Designing a nanobody against UPF0102 protein A1D16_02585

A glutamate near the end of the target chain offers a negative charge amid tyrosines and histidines, where a strand lies beside a helix. The target is the Flavihumibacter UPF0102 protein A1D16_02585, and the binder is a nanobody, numbered sequentially along its chain. Every structure and outcome here is computed, and none is measured in an assay.

Target sequence: MKNANIRTGSYGEQQAVDYLQQLGHQVLHRNWKYQRREIDIISGYQQVLHFTEVKTRMRQQYGLPENAVHAKKLKNMQAAAAAFLELHPQWKRISFDVLAIDMSGENTEIHYFEDLS

Starting nanobody: QVQLVESGGGLVQAGGSLRLSCAASGRTLSSGTVGWFRQAPGKEREIVGAILVRYDKTYYADSVRGRVTISRDYAQNTVYLQMNSLKPEDTAVYYCAAFRFYVNLSYSRPSLYAYWGQGTQVTVSS

Here is the predicted structure of the unmutated complex.
């Protein structure tokens, strides 16, 4: 059996990809890494490029997870996005998102927070 | 925060039509989910349908499928519920509701909605 941390991360990322595809996103990259830049998921929807951080929770939490991305993490995402856009200048509109997956209850719940900037 | 106001309710004959409006103020409904719910006397509040506003993607309860249409006017910050071929069993208070700042494919549960209107009565007579 995979340990809980490995299973949770791997499984949560796949659920995030499936969710974005169900919404109509074209998933372009998973775990994009370039030099020291990292993005969990890069996807496109109607000419908007979405940079998505995936958060997975196995235990019950209080409150909404939309505050899961603190200011330093957002700056790191913006730097990674700038690097991606230098390589792919056709994209003119971008969005920074969080996709929170709550597996603490009987059913998995996904909350997708768009345009956090 | 957002305030939601329903309008367009009233008395209508069976077989008739009504269009309900859900106007939002305070902020734009730009990236959230808006749901229409109804509650008949003595019954639990139930989903009628929902729209993922940014995606213009709509969902309907089986009990009303084919008879209702949800649409949006993005510029007017308003969501509509067009109801056709109304039946006496459609008699209820109708509510619009909105998520807080997120999209969720689990749109039918009232507990997921942070903002609610006060409701508008629809009465369908035989």
């Amino acid at each position: 059996m995979k340990n809980a941390n490995i299973r949770t991360g791997s499984y949560g990322e796949q659920q995030a990809v499936d969710y974005l595809q169900q919404l109509g996103h074209q998933v372009l990259h998973r775990n994009w890494k370039y030099q020291r830049r990292e993005i969990d998921i890069i996807s496109g929807y109607q000419q908007v490029l979405h940079f998505t951080e995936v958060k997975t929770r196995m235990r019950q939490q209080y409150g909404l997870p939309e505050n899961a991305v603190h200011a330093k993490k957002l700056k790191n995402m913006q730097a990674a996005a700038a690097a991606f856009l230098e390589l792919h200048p056709q994209w003119k509109r971008i969005s920074f998102d969080v996709l929170a997956i709550d597996m603490s209850g009987e059913n998995t719940e996904i909350h997708y927070f768009e345009d956090l900037s | 925060q957002v305030q939601l106001v329903e309008s367009g309710g009233g008395l209508v004959q069976a077989g008739g039509s009504l269009r309900l409006s859900c106007a939002a103020s305070g902020r734009t409904l730009s990236s959230g989910t808006v749901g229409w719910f109804r509650q008949a006397p003595g019954k639990e509040r139930e989903i009628v349908g929902a729209i993922l506003v940014r995606y213009d993607k709509t969902y309907y309860a089986d009990s009303v499928r084919g008879r209702v249409t949800i649409s949006r006017d993005y510029a007017q910050n308003t969501v509509y519920l067009q109801m056709n071929s109304l039946k006496p069993e459609d008699t209820a208070v109708y509510y619009c509701a909105a998520f807080r700042f997120y999209v969720n494919l689990s749109y039918s549960r009232p507990s997921l909605y942070a903002y609610w209107g006060q409701g508008t009565q629809v009465t369908v007579s035989s």

The nanobody reaches that glutamate, target E114, with R54 and Y55 of its CDR2 loop, while its CDR3 loop runs along target residues E109 to F113. Each design is compared with the parent sequence, meaning the best one so far.

1. Would a design with R54K and K57L in CDR2 and N104H in CDR3 outcompete the parent sequence for the target? No, it is predicted to lose. In the parent, R54 forms a salt bridge with target E114, K57 rests against target L23, and N104 hydrogen-bonds to target H111 and the I110 backbone. Lysine keeps the charge but has less reach than arginine, and histidine is bulkier than asparagine. No reliable pose emerges to show which change matters.

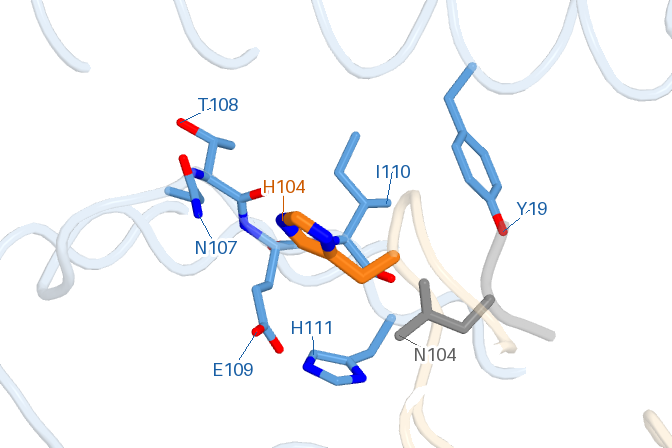
N104H, overlaid on the parent's pose near target I110 and H111, with the old side chain gray, the new one orange and target residues blue. Throughout, dashed lines are the polar contacts of just the one model drawn; some don't hold up in repeat predictions, and the text doesn't count them.

2. Does Y55L alone leave binding intact? No, it impairs predicted binding. Y55 lies against target L23, H25, Y45 and E114, and hydrogen-bonds to H25 and E114. Leucine is hydrophobic but has neither a flat ring nor a hydroxyl, and the complex becomes uncertain. This spot probably wants packing and polar bonding from the same side chain.

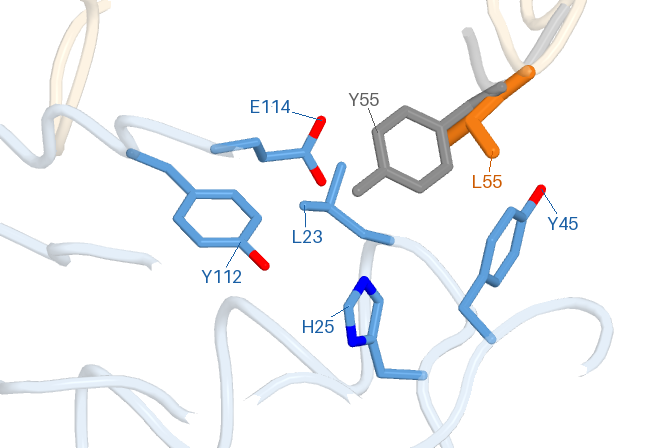
Y55L, overlaid on the parent's pose among target L23, H25, Y45 and E114.

3. Can you tell whether Y55L together with Y102R and L105V in CDR3 improves affinity? No, predicted affinity drops. Besides the Y55 contacts, the design puts at risk the packing of Y102 against target H111 and F113, and of L105 against target Y19. Its placement is unresolved. Since Y55L is harmful alone, we learn little about the other mutations.

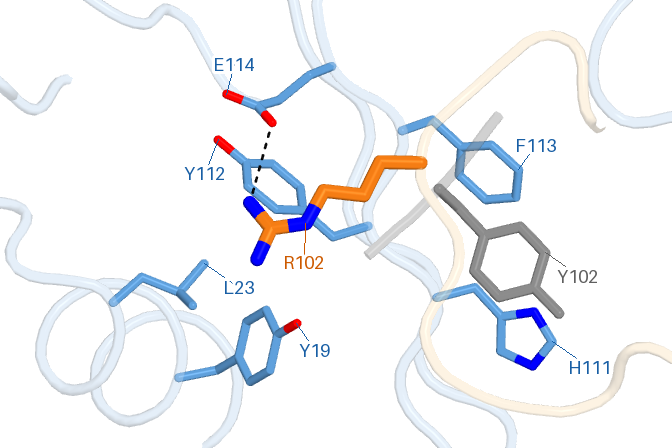
Y102R, with target H111, Y112, F113 and E114.

4. Would the CDR3 mutations F101W, N104M and L105V give the binder an edge over its parent? Yes, a large one in the prediction, and all are carried forward. F101 only grazes the target, whereas the broader W101 presses against target P65, H111 and F113. M104 gives up asparagine's side-chain hydrogen bonds, but nestles against target Y19, T108 and I110 and pairs backbones with I110. The shorter V105 leaves target Y19 and merely brushes T108 and E109.

The pose shifts as well. The backbone bond to target Y112 passes from binder V103 to Y102, R100 takes over from Y102 against target F113, and R54 gains a hydrogen bond to target H50. This new alignment along the strand may explain the gain, though no single mutation can be credited.

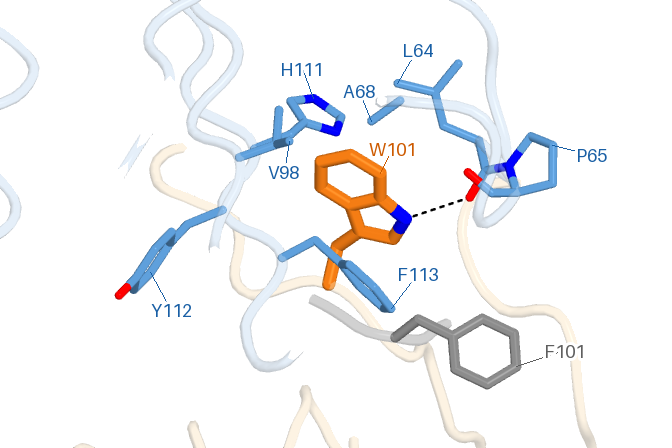
F101W, with target P65, H111, Y112 and F113.

5. Does binding hold up under Y55V, Y102W and S106T? No, it is predicted to suffer badly, with no dependable pose. Valine cannot supply the hydrogen bonds of Y55, and tryptophan adds bulk where Y102 fits against target Y112 and E114. Threonine keeps a hydroxyl like the one S106 offers target E109. Given design 2, the loss of Y55 is a reasonable suspect.

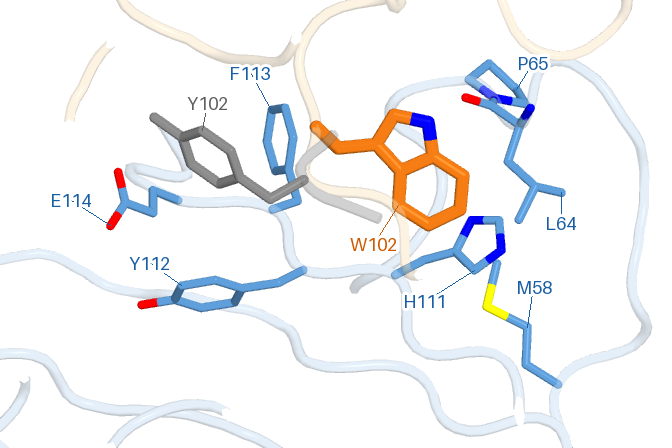
Y102W, overlaid on the parent's pose near target Y112, F113 and E114.

6. Would you expect L52F in CDR2, with S106G and R109K in CDR3, to raise affinity? No, computed affinity falls sharply. In the parent, L52 skims target Y19 and L23, S106 hydrogen-bonds to target E109, and R109 has no lasting contact. Phenylalanine might crowd the helix, and glycine removes a hydroxyl, but without a credible pose these modest contacts cannot explain so large a loss.

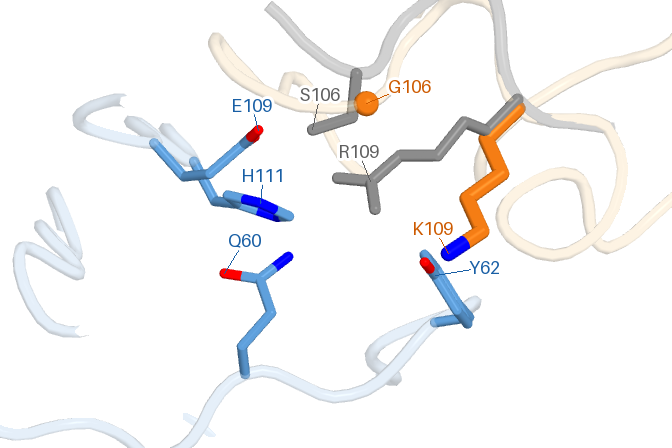
R109K and S106G, overlaid on the parent's pose near target Q60, Y62, E109 and H111.

7. Would a design carrying L52E and the CDR3 mutations R109P and S111N beat the parent? No, it is predicted to lose heavily, and its position on the target is uncertain. Neither binder R109 nor S111 holds the target steadily in the parent, so lost contacts are no explanation. Glutamate may be unwelcome near hydrophobic target L23, or proline may distort the loop.

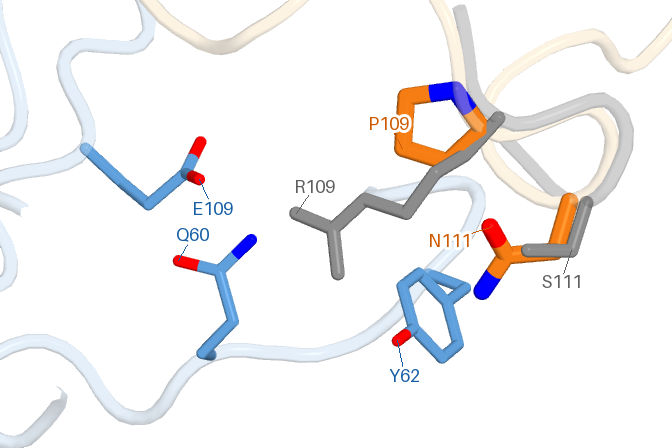
S111N and R109P, overlaid on the parent's pose near target Q60, Y62 and E109.

8. Do R54N, Y55G and R109N preserve binding? No, modelled binding is much weaker, and no clear complex forms. R54 leans on target Y45, hydrogen-bonds to H50 and pairs its charge with E114. Asparagine is short and neutral, and glycine removes the Y55 side chain altogether. Stripping both CDR2 residues likely matters more than replacing the uninvolved R109.

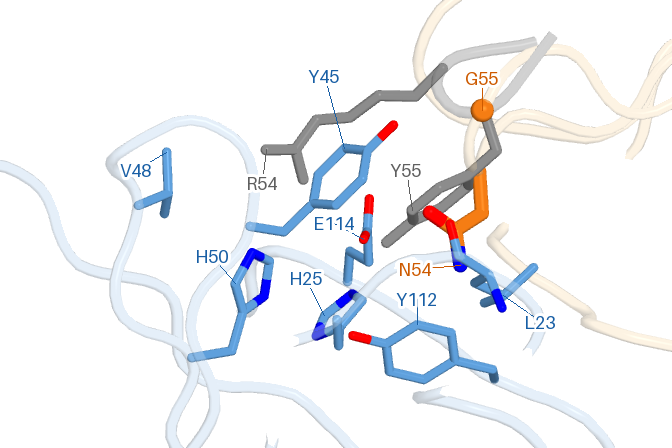
Y55G and R54N, overlaid on the parent's pose near target H25, Y45, H50 and E114.

9. Can you say whether Y55E, with R100L and M104F in CDR3, strengthens affinity? No, the predicted affinity is far lower. Y55E would put a negative charge beside target E114. R100 packs against target F113 and forms a salt bridge with E66, which leucine cannot make, while a rigid ring replaces the flexible M104 beside target Y19. With the pose unsettled, any of these could contribute.

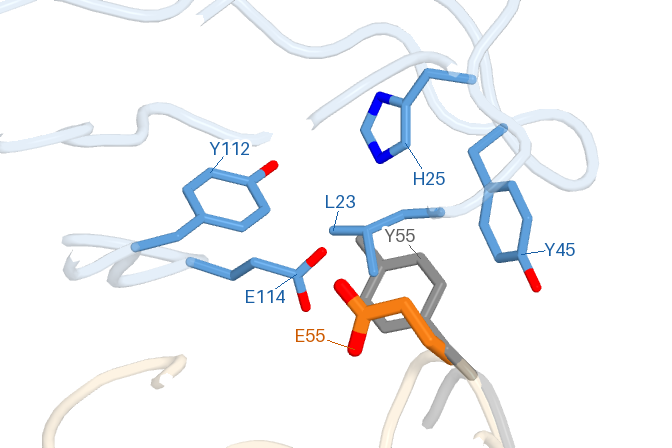
Y55E, overlaid on the parent's pose near target H25, Y45 and E114.

10. Would R54A, with S111Q and L112E in CDR3, outcompete the parent? No, it is expected to trail far behind, without a trustworthy pose. Binder S111 and L112 make no persistent target contact, while alanine cannot reproduce the bonds from R54 to target H50 and E114. That points toward R54, although the other mutations could disturb the nanobody itself.

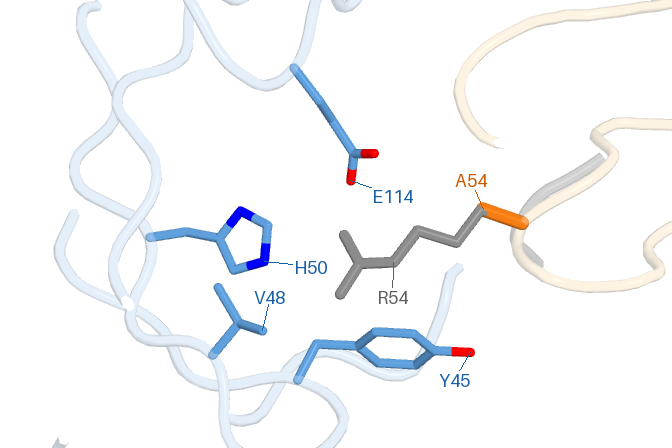
R54A, overlaid on the parent's pose near target Y45, V48, H50 and E114.

11. Is binding left intact by S31N in CDR1 together with L52R and Y55V? No, it is severely impaired in the prediction, and the docking is unclear. S31 only just reaches target E114, and L52R brings a long, charged chain toward target Y19 and L23. The clearest cost is probably the Y55 ring and hydroxyl, as in design 5.

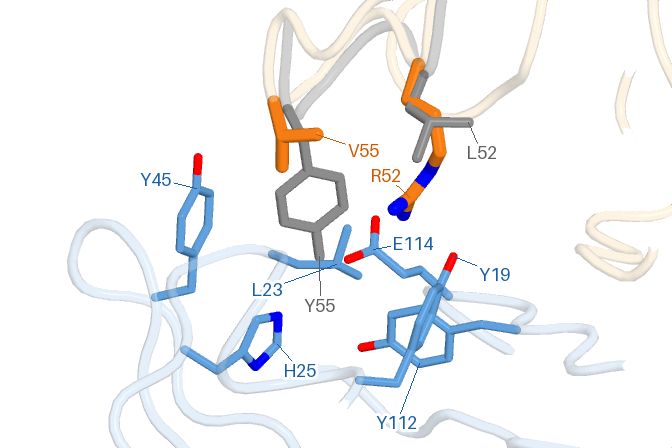
Y55V and L52R, overlaid on the parent's pose near target Y19, L23, H25 and E114.

12. Can you judge whether W101Y, M104N and S106G improve affinity? Yes, predicted affinity improves, and this becomes the parent sequence. Y101 stays against target H111 and F113 but lets go of P65. N104 keeps the backbone pairing with target I110, packs against Y19, E109 and I110, and adds hydrogen bonds to the T108 and I110 backbones. G106 loses serine's bond to target E109, where V105 now settles, and R100 slips off target F113.

An amide suits exposed backbone, which may account for the gain, but the mutations arrive together. S106G also appears in design 6, so it is evidently tolerable in some company.

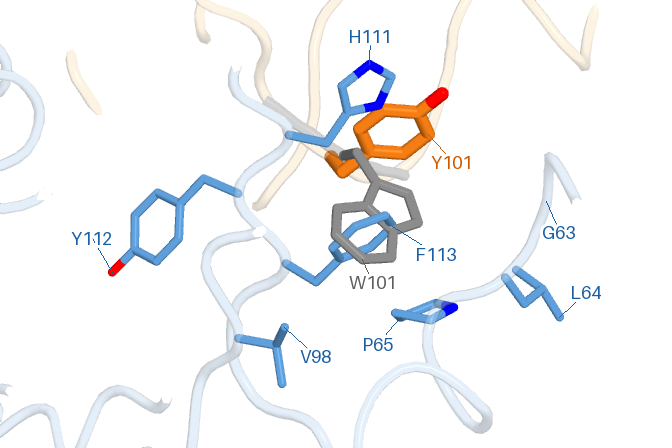
W101Y, with target P65, H111, Y112 and F113.

13. Would N104S outcompete the parent? Plausibly not, as the prediction has them evenly matched, and N104 stays. Serine loses the bond to the target T108 backbone and the packing against E109 and I110. It retains the Y19 contact and its hydrogen bonding to the I110 backbone, while binder Y101 picks up target L64. A small polar side chain seems sufficient here.

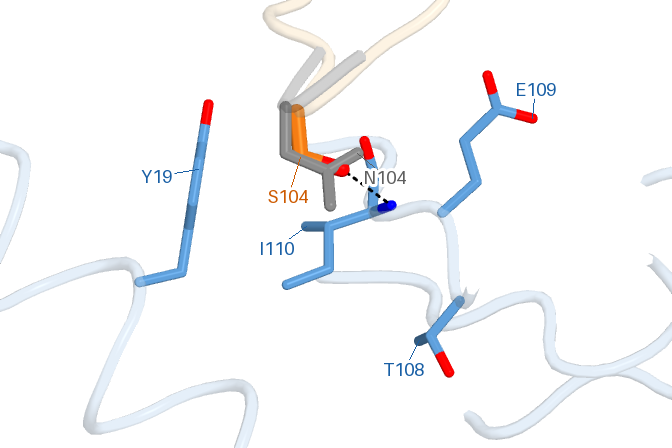
N104S, with target Y19, T108, E109 and I110.

14. Does Y101A leave binding intact? Yes, it even improves predicted binding, and it is carried forward. Alanine still touches target H111 and F113 and adds Y112. Nearby, binder F99 comes against target H111, and R100 hydrogen-bonds to the target D115 backbone. Removing the ring may let the loop settle closer to the strand. It also cautions against crediting design 4 to tryptophan's size.

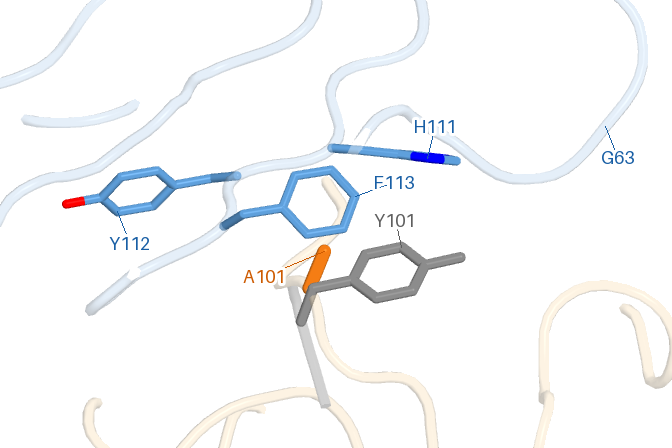
Y101A, with target G63, H111, Y112 and F113.

15. Would you say that Y102D increases affinity? No, predicted affinity drops steeply, and no convincing pose remains. Y102 pairs backbones with target Y112, packs against Y112 and E114, and hydrogen-bonds to E114. Aspartate could in principle keep the backbone bond, but it removes the ring and brings like charges together, a likely reason for the loss.

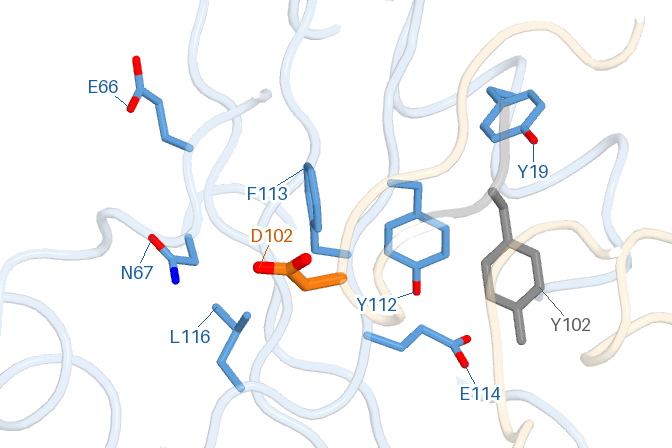
Y102D, overlaid on the parent's pose near target Y112, F113 and E114.

Design 14 is the best overall. It differs from the start by F101A, L105V and S106G, and is predicted to bind far better, with a confidently modelled interface.

Final nanobody: QVQLVESGGGLVQAGGSLRLSCAASGRTLSSGTVGWFRQAPGKEREIVGAILVRYDKTYYADSVRGRVTISRDYAQNTVYLQMNSLKPEDTAVYYCAAFRAYVNVGYSRPSLYAYWGQGTQVTVSS

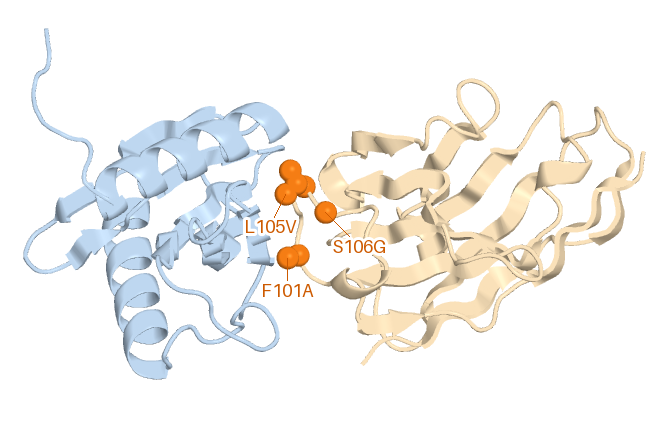
The final complex, with the target pale blue, the binder pale orange and side chains that differ from the start as orange spheres.

What does this target want from a binder? The predictions favor surrounding target E114 with hydrogen-bond donors: tyrosines at binder positions 55 and 102, each supported by a single mutation, and arginine at 54, which is only tested alongside other changes. They also favor a CDR3 that hugs the strand, with backbone bonds from binder 102 to target Y112 and from binder 104 to target I110. Alanine is preferred to tyrosine at 101, and asparagine or serine serves at 104. In the final model, binder F99 and V103 cover target H111, R100 covers F113, and V105 and R109 meet E109, though their separate worth is untested.

The predictions argue against trading Y55 for an aliphatic residue, placing acidic side chains near target E114, and assuming that a bigger side chain makes a better contact.